Interviewer: What is the target?

Designer: It is an orphan protein from Shewanella, or possibly one domain of it. The site combines helices and loops, with nonpolar side chains flanked by charged ones.

Interviewer: The target's sequence is: MNEQQMQLTLLARLEPGCLGPDGLSHIAAFCALAQRSVQALAPGVCQWRLEPRLDKTLPELEFSIANRQLSREQADRYLELFDLEIDSLEERFHTKIAQLINQFLARQG

The starting design, a 68-residue minibinder, is: PLSPPELFRRMARGFRSYARAFRHLVRLFRSRSGGSPAGRRRVRERVEAAARFLLEVFTPEEFERLVA

Backbone model:
């Protein structure tokens, strides 16, 4: 048993279209890079996983502890124990992703 | 959702697992505390609240595996 099993895992799915018309060809690599960058958000408490959103029936954000899925309300209650709030954390996440998307788009040209 | 008496009974049955979960949670919450007497009480309260939350989410058997 280790402290990582107690972390709240946030699985975020990103739409390929956020990377432009060629987004599908880049989204997997972008998610891998972005996943490393966002781990600084609530380190030790949260584990971020990013993947492409290729199936529209899947939610953009899911929460779990040790592979047991939690509702957003349950995730928020857990985060409260660490003086964190899910809405604020999600806002910080989206701000960081937007920055990384802008960097990606600037490199293309 | 578990009633408070049932949650207490589950915690008592899993005392060994509860102690292990406490050790891991204590380590996690100490990094966010200043080490004062008030901070140490807050760590204990937060650890107990976290353990209670996990017992509401996981079955006792799952909880034991989680903290083994």
């Amino acid at each position: 048993m280790n402290e990582q099993q107690m972390q709240l895992t946030l699985l975020a799915r990103l739409e390929p279209g956020c990377l432009g018309p060629d987004g599908l060809s880049h989204i997997a690599a972008f998610c891998a890079l972005a996943q490393r960058s966002v781990q600084a958000l609530a380190p030790g408490v949260c584990q971020w996983r990013l993947e492409p959103r290729l199936d529209k029936t899947l939610p953009e954000l899911e929460f779990s502890i040790a592979n047991r899925q939690l509702s957003r309300e349950q995730a928020d209650r857990y985060l409260e124990l660490f003086d964190l709030e899910i809405d604020s954390l999600e806002e910080r996440f989206h701000t960081k992703i937007a920055q990384l998307i802008n960097q990606f788009l600037a490199r293309q040209g | 959702p578990l009633s408070p008496p049932e949650l207490f009974r589950r915690m008592a049955r899993g005392f060994r697992s509860y102690a292990r979960a406490f050790r891991h949670l204590v380590r996690l919450f100490r990094s966010r505390s200043g080490g004062s007497p008030a901070g140490r009480r807050r760590v204990r309260e937060r650890v107990e609240a976290a353990a209670r939350f996990l017992l509401e989410v996981f079955t006792p058997e799952e909880f034991e595996r989680l903290v083994a």

How do they meet?

Designer: The binder's second and third helices lie against target Y78, L81 and F82, while salt bridges reach target E3, R68, R77 and D83. Nothing here is measured in an assay; a model predicts every structure and every effect on binding. Each variant makes one replacement in the best design so far, the incumbent, and is compared with it.

Interviewer: Binder A49, in helix 3, grazes target L81. If we swap in A49V, does the predicted hold change?

Designer: Yes, the binder is predicted to lose hold, so alanine stays. The variant cannot be placed reliably on the target. Perhaps valine's branched side chain crowds this spot or suits the helix less well.

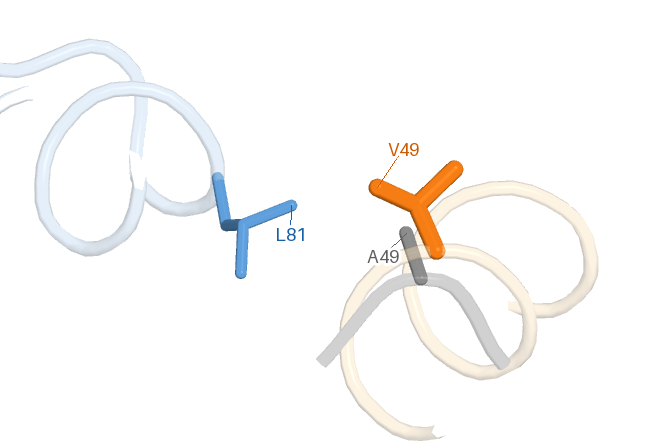
A49V beside target L81, with the old side chain in gray, the new one in orange and the target's residues in blue. Here and below, any dashes link polar atoms that lie close in one sampled model; a bond that most other predictions lack is treated as absent in the text.

Interviewer: Binder E56, also in helix 3, forms a salt bridge with target R77. Does E56L weaken or strengthen modelled binding?

Designer: It weakens it in the model, and the pose is uncertain. Leucine has no charge to offer arginine, so the missing salt bridge is the likely cost.

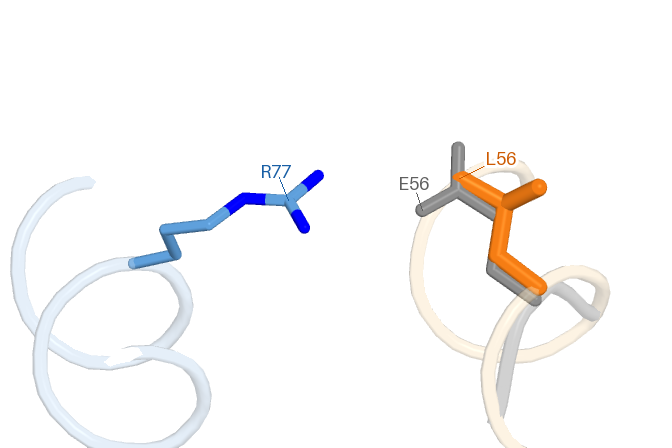
E56L beside target R77.

Interviewer: Next along that helix, V57 lightly brushes target R68, L70 and Q74. Is V57R a predicted gain or loss?

Designer: Seemingly a large loss, with no dependable pose predicted. A long, positive side chain may both crowd the site and be repelled by target R68.

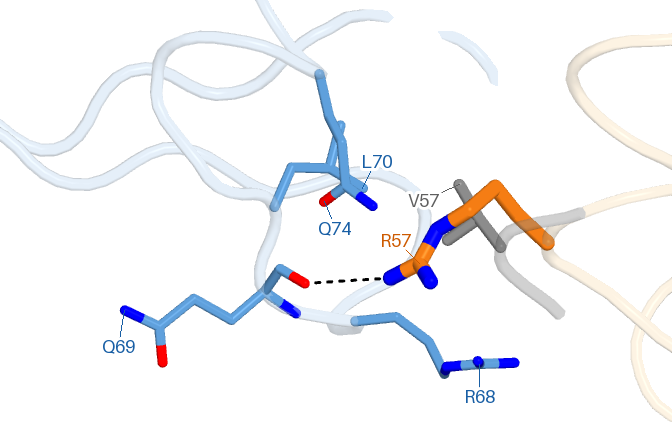
V57R with target R68, Q69, L70 and Q74.

Interviewer: Binder A50, in helix 3, just reaches target L81. What does A50S do to computed affinity?

Designer: It lowers it, and the predicted arrangement is too uncertain to read. Serine's hydroxyl may be poorly accommodated beside a leucine, and serine also favors a helix less than alanine does.

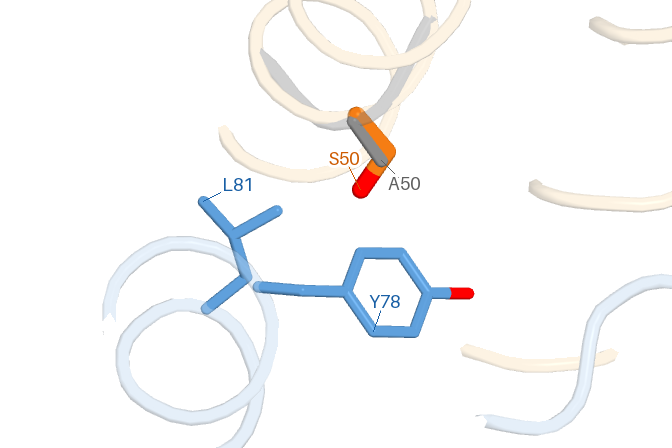
A50S with target Y78 and L81.

Interviewer: Binder F53, in helix 3, rests against target Q74, R77 and Y78. With F53N, is the hold expected to differ?

Designer: Yes, it is expected to loosen, and no clear binding mode emerges. Small, polar asparagine probably cannot cover the surface that the aromatic ring spans.

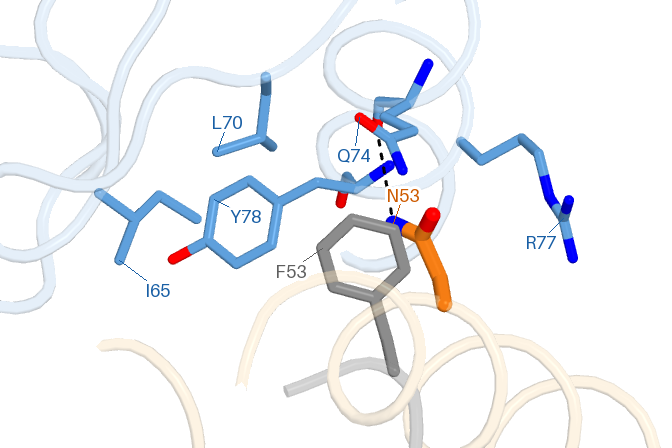
F53N among target I65, L70, Q74, R77 and Y78.

Interviewer: Back to binder V57 and its light contact with target R68, L70 and Q74. Does V57D weaken or strengthen predicted binding?

Designer: It weakens it greatly, leaving the modelled placement in doubt. Since both charges fare badly, repulsion alone is an unlikely explanation. The position seems to prefer a nonpolar side chain, even with target arginines nearby.

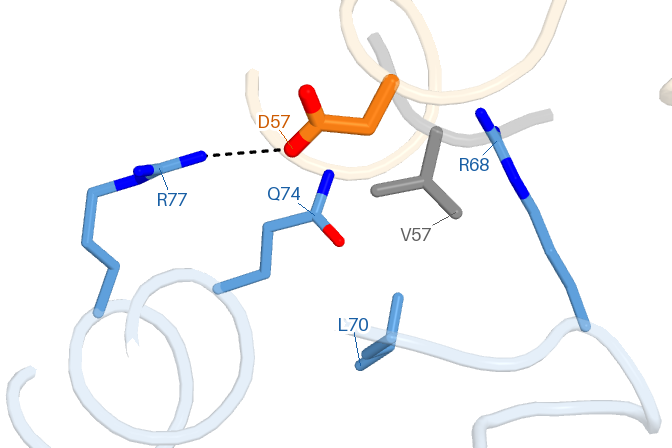
V57D with target R68, L70, Q74 and R77.

Interviewer: Binder E56 still pairs with target R77. In your view, is E56P a gain or a loss?

Designer: A large predicted loss, without a trustworthy pose. Like leucine, proline removes the charge. It also lacks the backbone hydrogen that a helix uses for bonding, which may explain the heavier penalty.

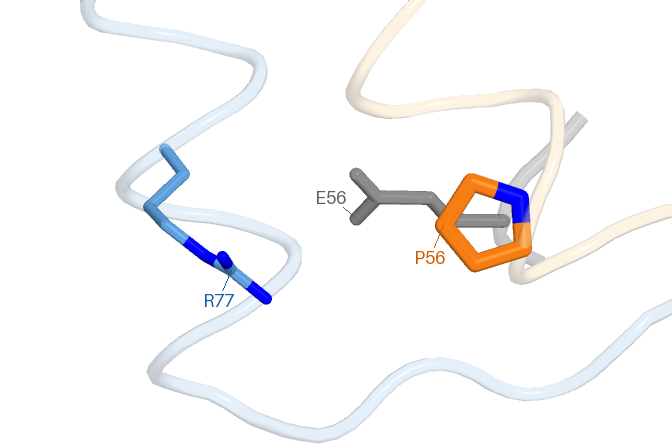
E56P beside target R77.

Interviewer: Binder R46, in helix 3, leans on target L81, hydrogen-bonds to its backbone and forms a salt bridge with target D83. What does R46H do to affinity?

Designer: It lowers the predicted affinity, and the new contacts cannot be assigned. Histidine is shorter and mostly neutral, so it probably cannot replace arginine's reach and charge.

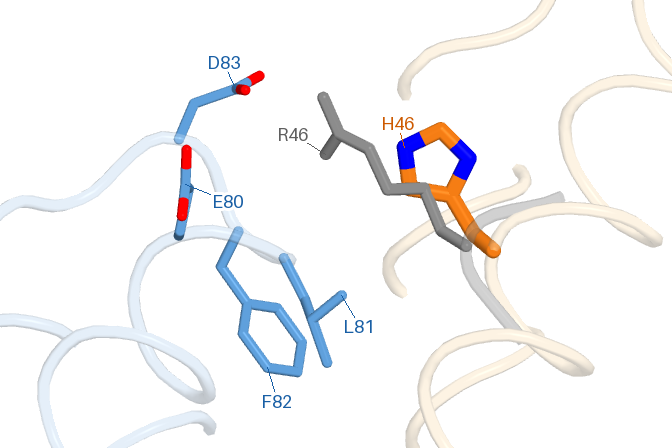
R46H with target E80, L81, F82 and D83.

Interviewer: In helix 2, binder R27 makes a salt bridge with target E3. If we swap in R27H, does the binder hold on any differently?

Designer: Not really; the prediction is about the same, and the starting design remains the incumbent. Histidine only skims target E3, which suggests that this salt bridge contributes little.

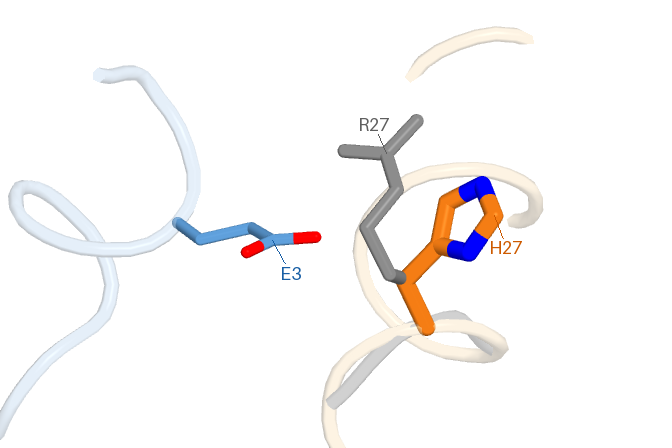
R27H beside target E3.

Interviewer: Binder F29, in helix 2, sits against target L81 and F82. Does F29L weaken or strengthen binding?

Designer: It strengthens predicted binding, and this variant becomes the incumbent. Leucine keeps both partners. Elsewhere, binder R20 meets target M1, binder A21 meets target M6, and binder H24 hydrogen-bonds to the target's M1 backbone. Binder F53 and L54 lose touch with target Q74 and M6, respectively. A smaller nonpolar side chain may let helix 2 settle more comfortably.

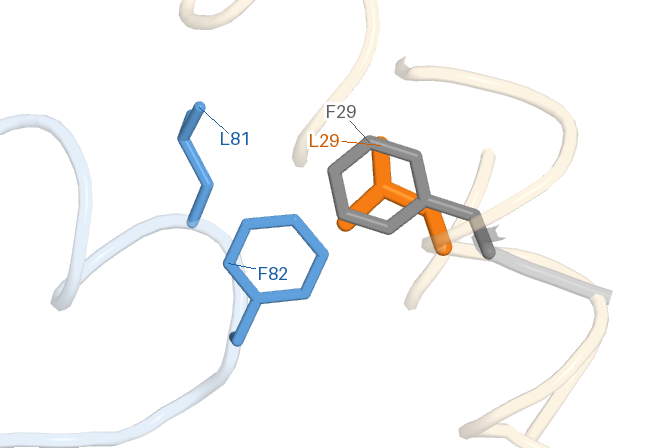
F29L with target L81 and F82.

Interviewer: In this incumbent, L25 of helix 2 contacts target M6 and Y78. Would you call L25N a gain or a loss?

Designer: Seemingly a loss, going by the prediction. Asparagine hydrogen-bonds to the backbone of target G44 and touches target F82, and the pose shifts. Binder F53 and V57 pick up target Q74 and L70, respectively, but binder R20 and H24 let go of target M1. The new bond apparently does not repay the lost nonpolar packing.

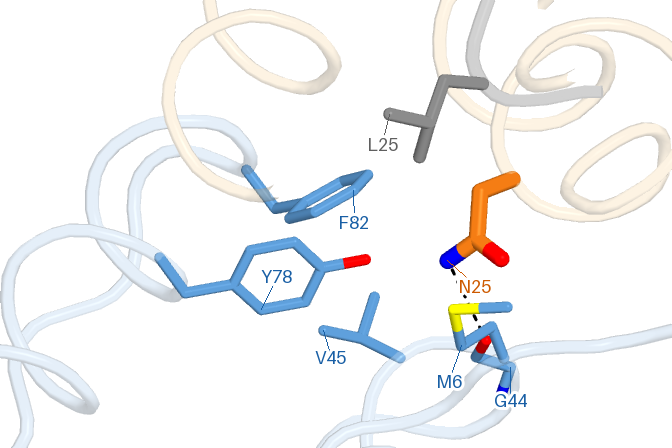
L25N with target M6, G44, V45, Y78 and F82, the old binder laid onto the new pose.

Interviewer: Binder F63, in helix 4, has no consistent contact with the target. What does F63K do to affinity?

Designer: It lowers the computed affinity. Lysine finds no steady partner either, but contacts change elsewhere. Binder A21 loses target M6 and binder H24 loses target M1, while binder R20, L28 and F53 gain target M6, G44 and Q74, respectively. The effect looks indirect; perhaps phenylalanine supports the binder's own fold.

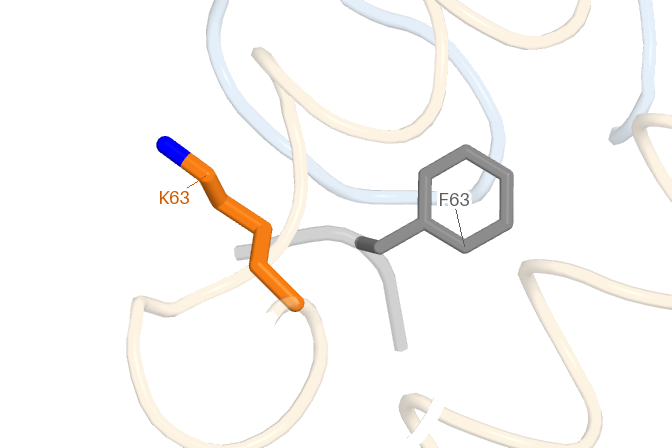
F63K, with the old binder laid onto the new pose and no target residue close enough to draw.

Interviewer: Its neighbor in helix 4, E62, lies against target R68 in a salt bridge. With E62K, does the hold change?

Designer: Yes, the modelled hold slackens. Lysine makes no lasting target contact, and binder R20 and L25 lose target M1 and Y78, respectively. Reversing the charge probably turns attraction to the arginine into repulsion.

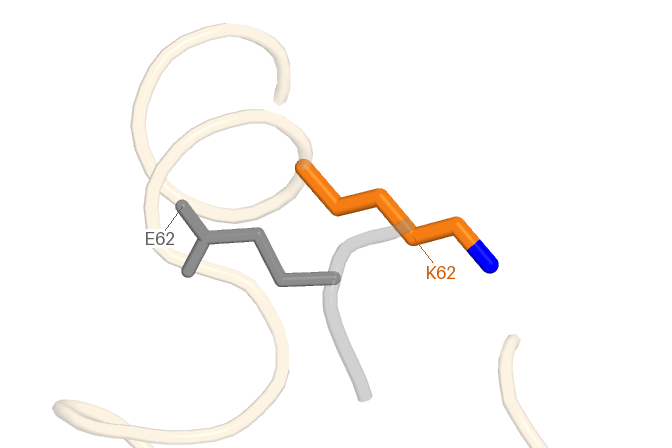
E62K, with the old binder overlaid on the new pose and no target residue near enough to show.

Interviewer: Returning to binder F63, which lacks a regular target partner, does F63R weaken or strengthen binding?

Designer: It weakens predicted binding. Arginine also makes no steady contact, and binder R20 and H24 both lose target M1. Direct contacts explain neither replacement here, but both fit the idea that a charge disturbs packing within the binder.

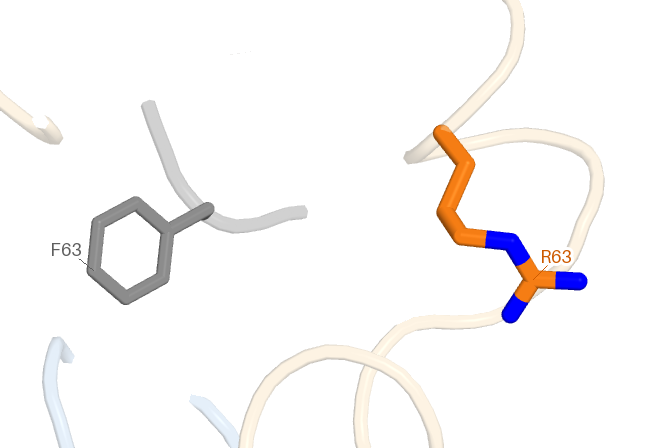
F63R, with the old binder superimposed on the new pose and no target residue within drawing range.

Interviewer: In the incumbent, binder V57 touches target Q74, and its backbone hydrogen-bonds to target R68. Is V57Y a gain or a loss?

Designer: A predicted loss. Tyrosine keeps both interactions and adds packing and a hydrogen bond with target R77, so the contacts do not explain the result. Taken with arginine and aspartate, it suggests that a compact, nonpolar side chain fits best.

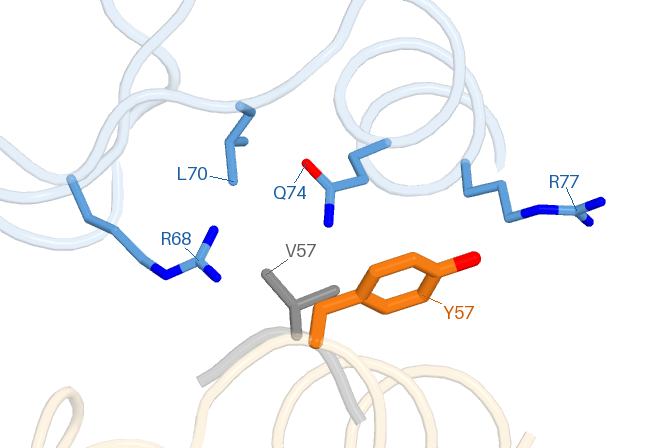
V57Y with target R68, L70, Q74 and R77.

Interviewer: Binder F58, in the loop after helix 3, nestles against target I65 and R68. What does F58Q do to affinity?

Designer: It sharply lowers the expected affinity, and the binder has no convincing placement. The ring probably supplies a broad nonpolar face for the isoleucine and the arginine's carbon chain, which flexible, polar glutamine cannot match.

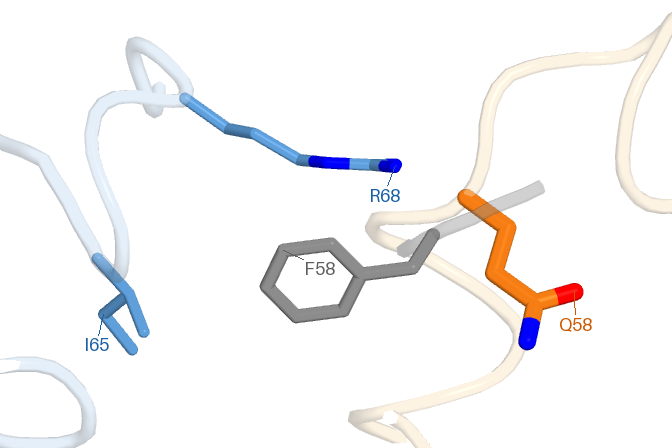
F58Q with target I65 and R68.

Interviewer: Binder R32, in helix 2, now contacts target V45 and F82 and hydrogen-bonds to the backbone of target P43. If we swap in R32H, is the hold any different?

Designer: Yes, it is predicted to hold on far better, and this becomes the incumbent. Histidine keeps both packing partners and bonds to the backbone of target F82 instead. Binder L28 gains target Q7, while binder R20 and L25 lose target M1 and Y78, respectively. A compact ring may combine packing and hydrogen bonding here with less flexibility to give up than arginine.

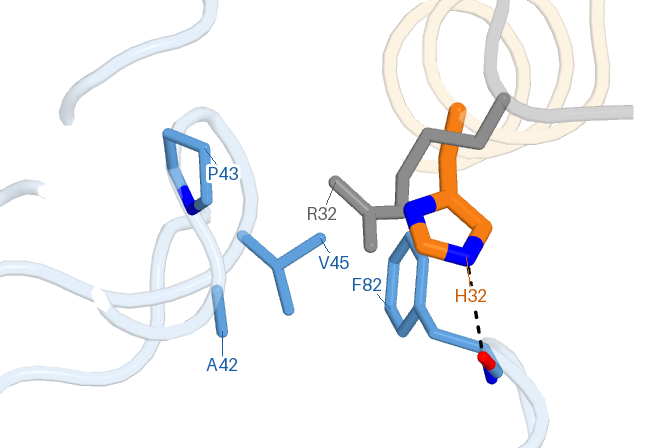
R32H with target A42, P43, V45 and F82.

Interviewer: Beside it in helix 2, S33 has no stable contact with the target. Does S33Y weaken or strengthen binding?

Designer: It strengthens modelled binding, and the replacement is kept. Tyrosine lies against target F82 and D83 and hydrogen-bonds to the target's L81 and D83 backbones and D83 side chain. Binder R46 trades packing against target L81 for a bond to its backbone. Tyrosine seems to span a gap that serine is too short to cross.

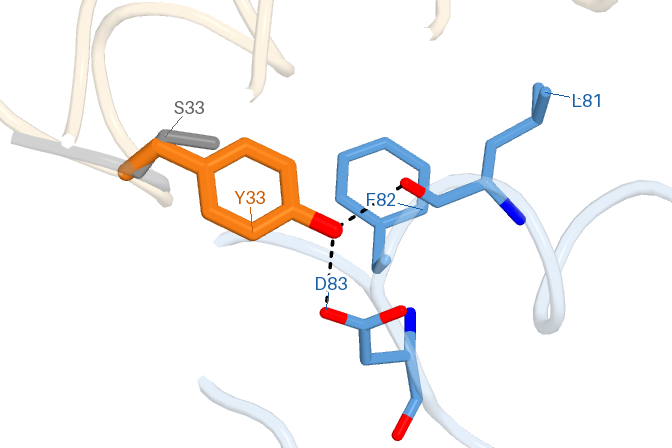
S33Y with target L81, F82 and D83.

Interviewer: Which design comes out best overall?

Designer: The one carrying F29L, R32H and S33Y. It is predicted to bind far better than the start, with a confidently modelled interface. Its sequence is: PLSPPELFRRMARGFRSYARAFRHLVRLLRSHYGGSPAGRRRVRERVEAAARFLLEVFTPEEFERLVA

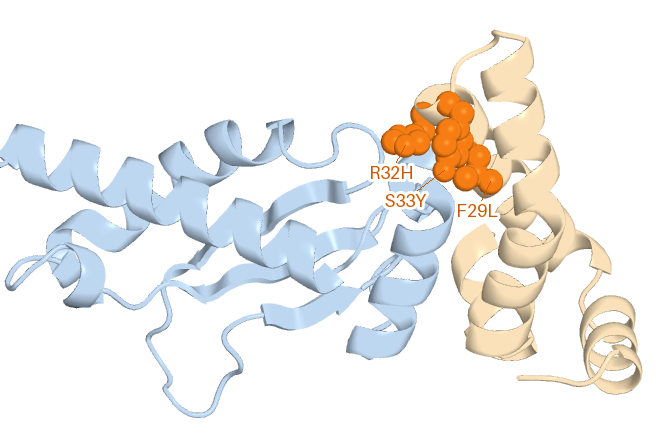
The whole final complex, with the target in pale blue, the binder in pale orange and the side chains that differ from the start as orange spheres.

Interviewer: So what does this target want from a binder?

Designer: The predictions favor nonpolar cover over target Y78, L81 and F82, with hydrogen bonds to the neighboring backbone. On binder helix 2, that means leucines at 25 and 29, histidine at 32 and tyrosine at 33. Further along, they favor small alanines at 49 and 50, aromatic rings at 53 and 58, and compact valine at 57. Charges are best matched, with binder R46 facing target D83, and binder E56 and E62 facing target R77 and R68. The charge at binder position 27 seems dispensable.

They disfavor breaking those three charge pairs, putting polar side chains in place of the nonpolar ones, introducing proline at binder position 56, and placing a positive charge at 63, even though it has no steady target contact. Extra hydrogen bonds alone are not enough: the predictions reward them where the side chain also appears to fit.